A phenylalanine at the start of a short helix is the landmark of this site on the 3-hydroxyacyl-[acyl-carrier-protein] dehydratase FabZ from a BD1-7 clade bacterium. Beside it lie a hydrophobic strand and loops with exposed backbone. The binder was a helical miniprotein of 94 residues. Nothing was tested at the bench, and all structures and effects on binding are model predictions.

Target sequence: MPTPLQCEKQDNKVRADIAITDDLLYFPGHFPGQPILPGFAMIDWVMQLAQSHFELPLEAFEPMQMEVVKFKNVVQPGITITLDVEYRNERVYYVISSDQGEHCSGRILVNQTDT

Starting binder: PDELVRILLEIAREMADESDEKVANAFIGALYFYQRRHGPDAVLAALERVPPETLRSLLERSADGDMFSFVFDALDRGEGARAILAALGGPPRN

Predicted complex (target, then binder):
Amino acid sequence: MPTPLQCEKQDNKVRADIAITDDLLYFPGHFPGQPILPGFAMIDWVMQLAQSHFELPLEAFEPMQMEVVKFKNVVQPGITITLDVEYRNERVYYVISSDQGEHCSGRILVNQTDT
Amino acid sequence: PDELVRILLEIAREMADESDEKVANAFIGALYFYQRRHGPDAVLAALERVPPETLRSLLERSADGDMFSFVFDALDRGEGARAILAALGGPPRN
């Protein structure tokens, strides 16, 4: 995950602004004519924020159970996206948006085992 | 990769009567989980073994915007597996 321009935590919510530049590792060697940020890169960033700010280990997401997963507008270089991440009801909720509208949203079930 | 192919075929066949949301959750979740454990090259290998019509069916039930529009075009050209990986998982590491 690129270093956010801003990252603010309030209780069970985190908001991070990330500049999407064309030198990110996701774009070189990408599918020809389609310089887009892969959807799973954004999911990885959501999980990194959740791990750092809510102290959720990767094991808490196994087995992976995604709910209401939506991928809308593509993310291309030259914009700043906002990641809104919330941990409640044993789920990590995320909405990823920019001036162009919503790019990705959904929630991931957290399997809190005593491990 | 045989495990992911089996899972995707089962989703397309056995969840045909389920809501689009449930199918999308299962499809996207299986791809993400498998890539996290085995890497994007393994996902690509599996997607290349799934019939293009099956991939289209799963994507049509998962699509909710223009993010996958180029993937549907690529499916018509026989490039669907790489296009799905580009939209979701990023370039292979090989």

In the starting model, the binder's Ile28, Leu31, Tyr32 and Leu88 surrounded that phenylalanine, target Phe40. Binder helix 2 ran along target residues 64 to 69, while helices 5 and 6 met target Phe31 and Phe71. Every mutation below was made in the binder, on the best design up to that point, called the reference.

The first mutant was Leu31Ala/Ala74Gly. Leu31 had rested against target Phe40, and Ala74, in helix 5, had grazed target Phe31. Honestly, this mutant looked like a large step backward in the prediction. It could not be placed reliably on the target. Alanine may have left Phe40 poorly covered, and glycine may have destabilized the helix, but their effects could not be separated.

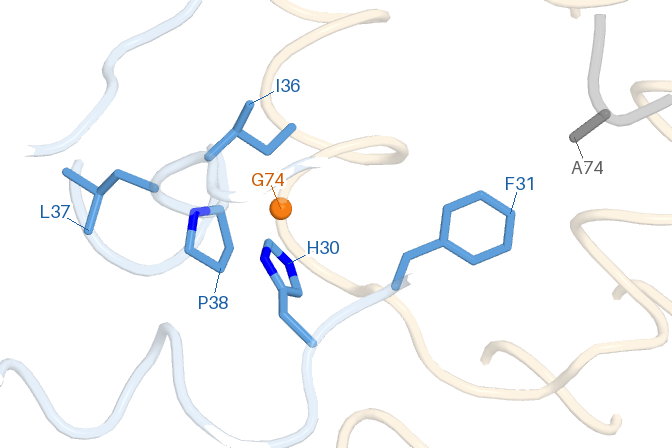
Ala74Gly near target Phe31 and Ile36, with the variant laid onto the earlier design's pose (old side chain gray, new one orange, target residues blue). Each close-up shows one of several predicted models, with close polar atoms joined by dashes; the description keeps to bonds found in a majority of the models.

Asn25Asp/Gly29Asn changed helix 2, where Asn25 hydrogen-bonded to the backbone of target Val68 and Val69, and Gly29 only brushed target Met66. The variant looked like a better binder in the model and became the reference. Asp25 kept the same bonds, while Asn29 leaned on Met66 and hydrogen-bonded to its backbone. Short polar side chains plausibly suited this exposed strand edge, though neither mutation was tried alone.

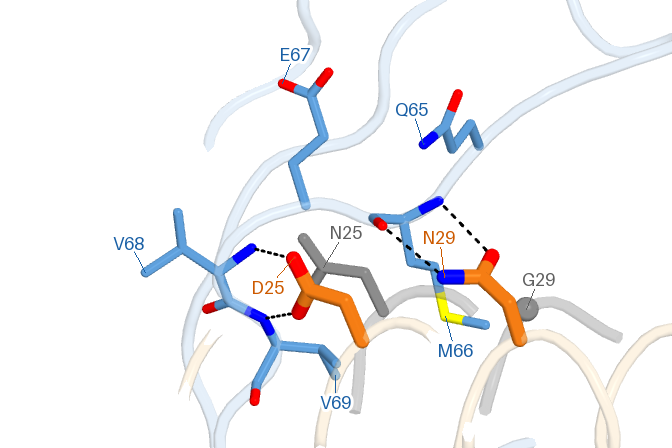
Asn25Asp/Gly29Asn beside target Met66, Glu67, Val68 and Val69.

The binder was next altered by Pro91Val, in the tail, where the proline lay against target Tyr26. Its predicted grip stayed about as it was. Valine left Tyr26 and just reached target Pro28, suggesting that the original contact mattered little.

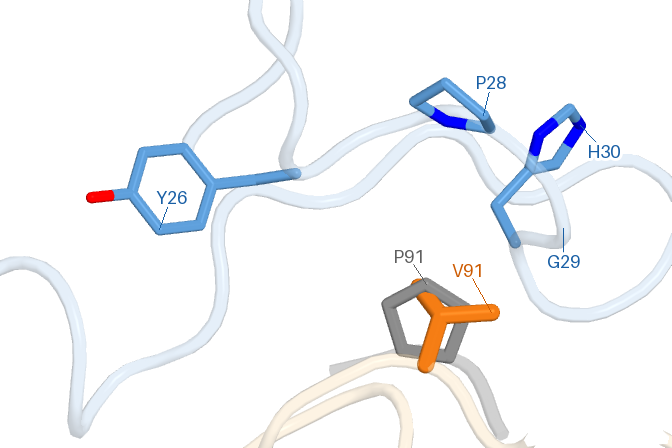
Pro91Val near target Tyr26 and Pro28.

Gln35Tyr/Pro92His replaced a helix 2 residue at the fringe of target Phe40 and a tail residue that skimmed target Gly29. Carrying both, the binder formed a predicted interaction that roughly matched the reference's. Tyr35 settled against Phe40, and His92 lightly touched target His30. However, binder Ile28 lost Phe40 and binder Phe33 lost target Met64, so the new packing may simply have replaced old packing.

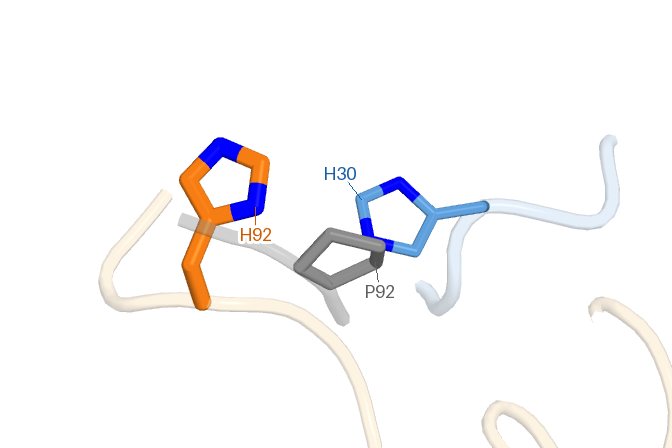
Pro92His beside target His30, with the old binder laid onto the new pose.

In Glu21Tyr/Glu79Gln, the first glutamate had lain against target Val68 from helix 2, and the second had grazed target Phe31 from helix 6. Honestly, the computed result looked like a wash. Both replacements kept the same partners, so neither negative charge seemed important.

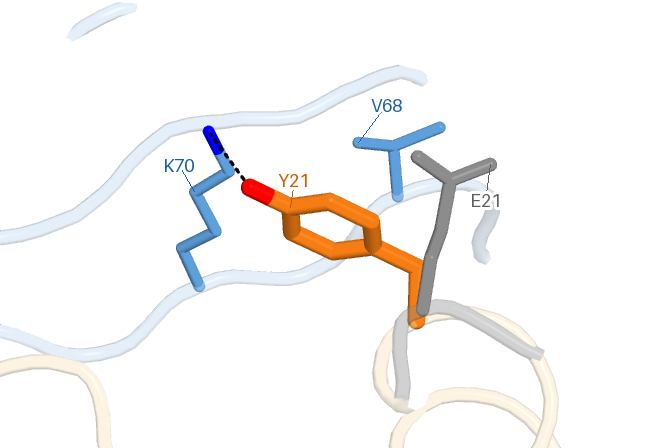
Glu21Tyr near target Val68 and Lys70.

Ala24Gly/Asn29Tyr returned to helix 2, where Ala24 brushed target Val69 and Asn29 bonded to the backbone of target Met66. This variant was predicted to be a worse binder than the reference. Gly24 made no lasting contact. Tyr29 spread over target Met64, Gln65 and Met66 and bonded to the Met64 backbone instead, while binder Ile28 and Phe33 lost their hold on Met66 and Met64, respectively. The ring may have crowded its neighbors, or the glycine may have weakened the helix.

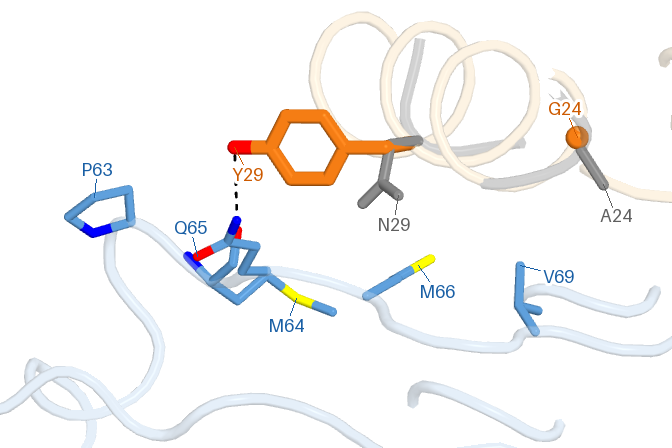
Ala24Gly/Asn29Tyr along target Met64, Gln65, Met66 and Val69.

Met67Tyr altered a helix 5 residue that sat against target Phe71 and Lys72. The modelled grip tightened, and this mutant became the reference. Tyr67 kept those partners, extended to target Asn73 and Val74, and hydrogen-bonded to the backbone of target Gly39. Binder Asp66 gained a backbone bond with Lys72, although binder Asp64 lost its salt bridge to that lysine. Tyrosine probably fitted because its ring filled a hydrophobic recess while its hydroxyl reached a polar backbone group.

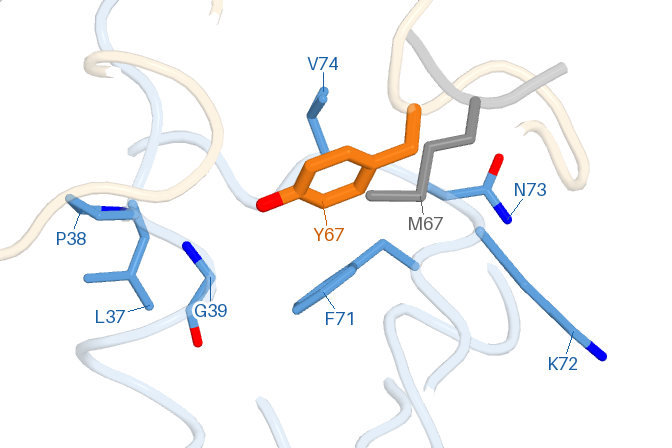
Met67Tyr among target Gly39, Phe71, Lys72, Asn73 and Val74.

Val43Thr fell in helix 3, at a position with no persistent target contact. With it, the binder formed an interaction predicted to match that of the reference. Threonine, similar in shape to valine, also stayed clear of the target.

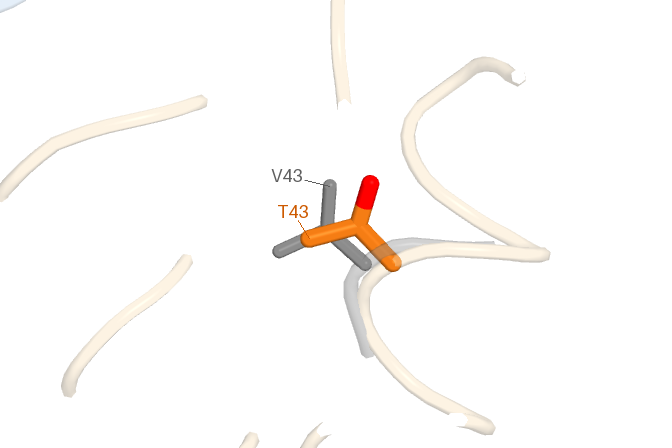
Val43Thr, with no target residue close enough to draw.

Glu79Asn shortened and neutralized the helix 6 side chain at the rim of target Phe31. Honestly, the prediction made this look like a wash. Asparagine kept the same glancing contact, as glutamine had, which suggested a tolerant position.

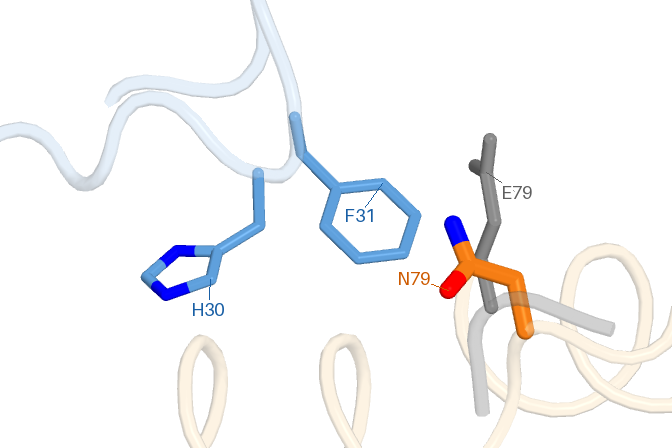
Glu79Asn near target His30 and Phe31.

Gly89Tyr put a ring at the end of helix 6, where glycine had skimmed target Pro38 and Phe40. In the model, the variant looked like a worse binder than the reference. Tyr89 did lie against Phe40, but binder Tyr67 lost target Asn73 and binder Phe33 lost target Met64. The bulk may have nudged the binder out of position, or the helix end may have needed glycine's flexibility.

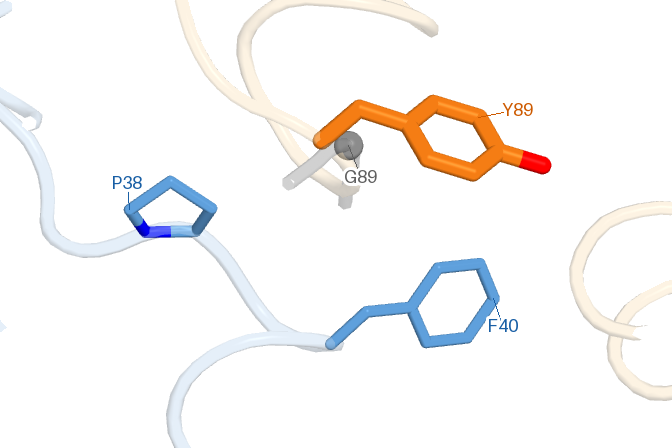
Gly89Tyr beside target Pro38 and Phe40.

The binder was then altered by Arg36Gln, at the helix 2 arginine that formed a salt bridge with target Glu62. Its computed grip was essentially unchanged. Glutamine found no stable partner, so the bridge apparently contributed little, as is common for ion pairs exposed to water.

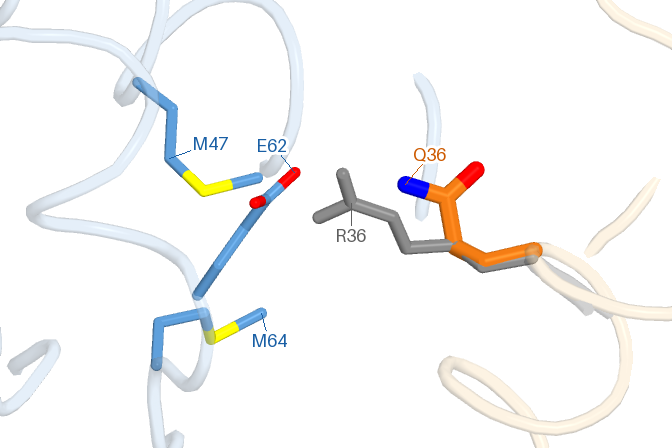
Arg36Gln near target Met47, Glu62 and Met64.

Tyr67Met/Gly89Ala replaced the tyrosine bonded to target Gly39 and the glycine next to target Pro38 and Phe40. Carrying this pair, the binder was predicted to interact more weakly than the reference. Met67 still met target Phe71, Lys72 and Val74 but lacked the Gly39 bond, while Ala89 remained marginal. New salt bridges from binder Asp64 to target Lys70 and Lys72 did not make up the difference. Losing the tyrosine was the likely cause, given the earlier Met67Tyr result, though alanine may have contributed.

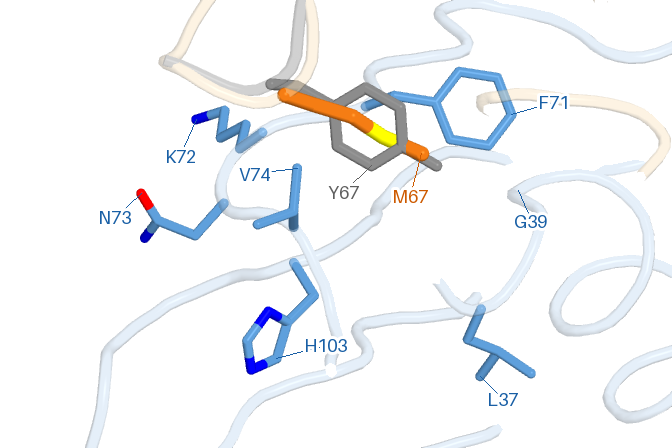
Tyr67Met among target Gly39, Phe71, Lys72 and Val74.

Phe33Leu changed the helix 2 residue covering target Met64. Honestly, the modelled mutant looked no better or worse. Leucine covered the same methionine, so a hydrophobic side chain seemed sufficient without an aromatic ring.

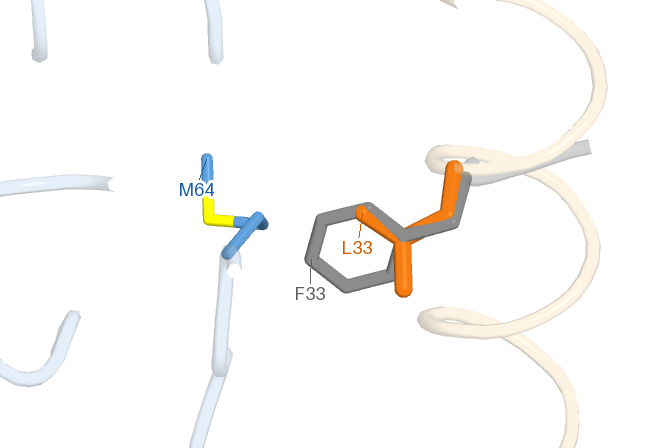
Phe33Leu beside target Met64.

Tyr67Pro substituted the residue that spanned target Phe71 to Val74 and bonded to the backbones of target Gly39 and Lys72. The variant was expected to bind less well than the reference. Proline touched only Lys72 and Asn73 and made neither bond. Having no hydroxyl, no backbone NH and little reach, it presumably could not replace either the polar or the hydrophobic role of tyrosine.

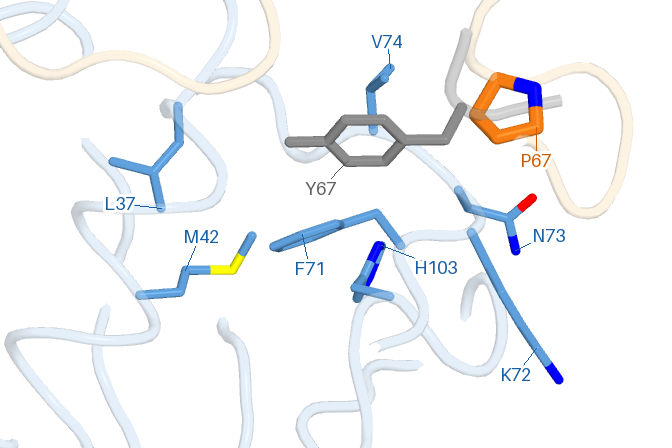
Tyr67Pro near target Phe71, Lys72, Asn73 and Val74.

Leu88Tyr altered the helix 6 leucine that nestled against target Phe40 and Phe71 and shared a backbone bond with Phe40. The predicted grip loosened. Tyr88 kept these contacts and added a backbone bond with target Gly39, but binder Tyr67 lost its own bond to Gly39 and binder Phe68 parted from Phe71. The larger ring probably disturbed an already well-filled space.

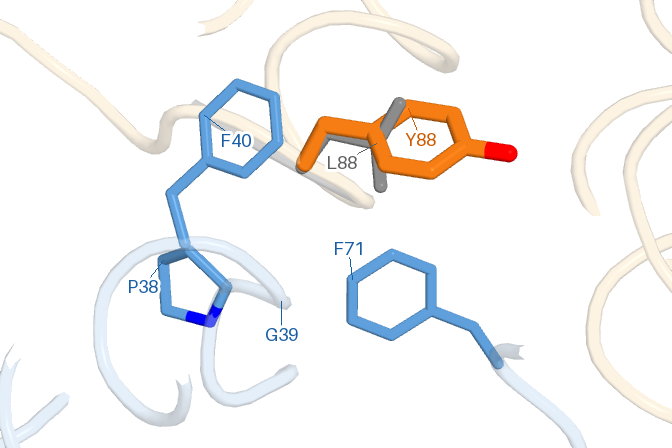
Leu88Tyr among target Pro38, Gly39, Phe40 and Phe71.

Arg36Ser/Tyr67Met exchanged the arginine paired with target Glu62 and the tyrosine bonded to target Gly39. The resulting interaction was computed to be weaker than the reference's. Ser36 made no lasting contact, and Met67 retained the packing from target Phe71 to Val74 without the Gly39 bond. Since Arg36Gln had removed the salt bridge harmlessly, the tyrosine was again the likelier loss, with its hydroxyl a plausible reason.

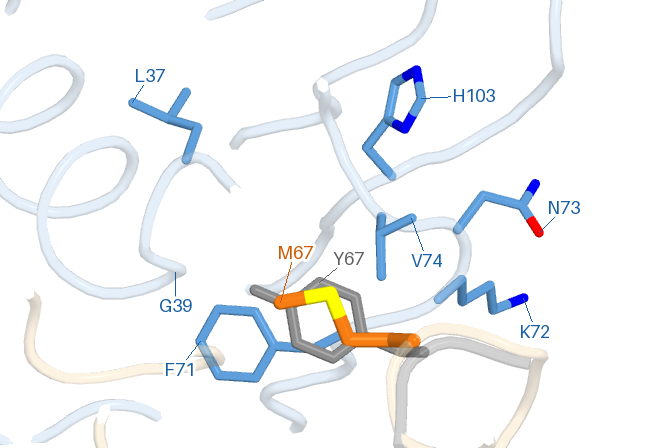
Tyr67Met beside target Gly39 and Phe71 through Val74.

Ala87Met enlarged a helix 6 residue whose backbone bonded to that of target Gly39. Honestly, this looked like a step backward in predicted binding. Methionine kept the bond and reached target Ile36, but binder Phe68 lost target Phe71 and binder Arg82 lost target Phe31. Other contacts formed nearby, so the longer side chain may have shifted helices 5 and 6 into a poorer fit.

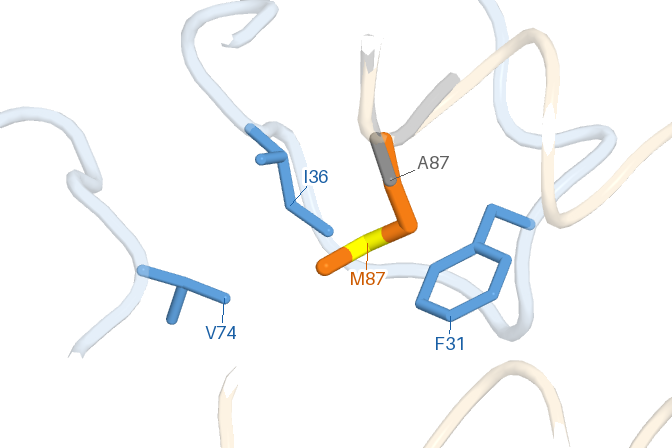
Ala87Met near target Phe31, Ile36 and Val74.

Pro1Met changed the binder's first residue, which had no persistent contact with the target. The variant looked like a better binder in the prediction and became the reference. Met1 also stayed away from the target, while binder Leu88 regained a backbone bond with target Gly39 and binder Pro91 met target His30. The contacts did not explain how so remote a mutation helped.

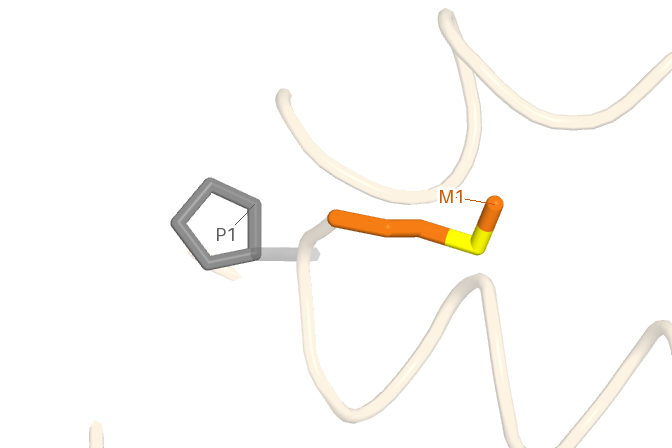
Pro1Met, with the old binder laid onto the new pose and no target residue close enough to draw.

The best design overall carried Pro1Met/Asn25Asp/Gly29Asn/Met67Tyr. It was predicted to bind far better than the starting design, and its interface was modelled with confidence.

Final binder: MDELVRILLEIAREMADESDEKVADAFINALYFYQRRHGPDAVLAALERVPPETLRSLLERSADGDYFSFVFDALDRGEGARAILAALGGPPRN

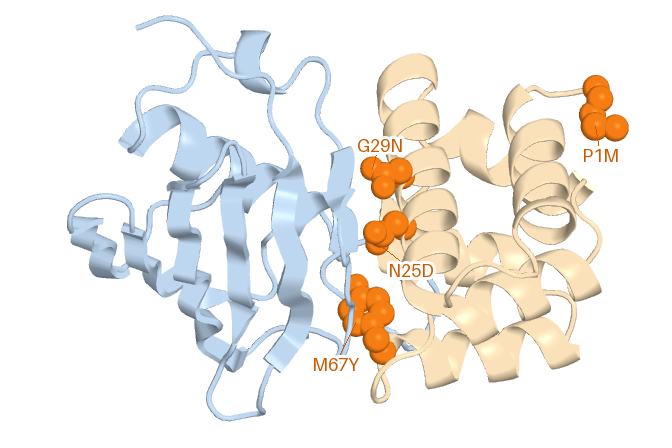
The whole final complex, with the target pale blue, the binder pale orange and the side chains that differ from the start as orange spheres.

The predictions favored a snug hydrophobic center with hydrogen bonds to the target's backbone around it. Binder Ile28, Leu31, Tyr32 and Leu88 covered target Phe40, with Tyr32 also bonding to target Asp44, while binder Phe70 and Ala83 lay against target Phe31. The best-supported preference was tyrosine at binder position 67, against target Phe71 and within reach of the Gly39 backbone. Along target Met66 to Val69, the favored pair was the short, polar Asp25 and Asn29. Binder position 33 accepted either phenylalanine or leucine, and the charges at 21, 36 and 79 appeared dispensable.

The predictions disfavored methionine or proline at binder position 67 and extra bulk at 87, 88 or 89, where the compact alanine, leucine and glycine did better. They also argued for caution with a small residue at 31, a ring at 29, and glycine within the helices at 24 or 74, although each of these was seen only alongside another mutation.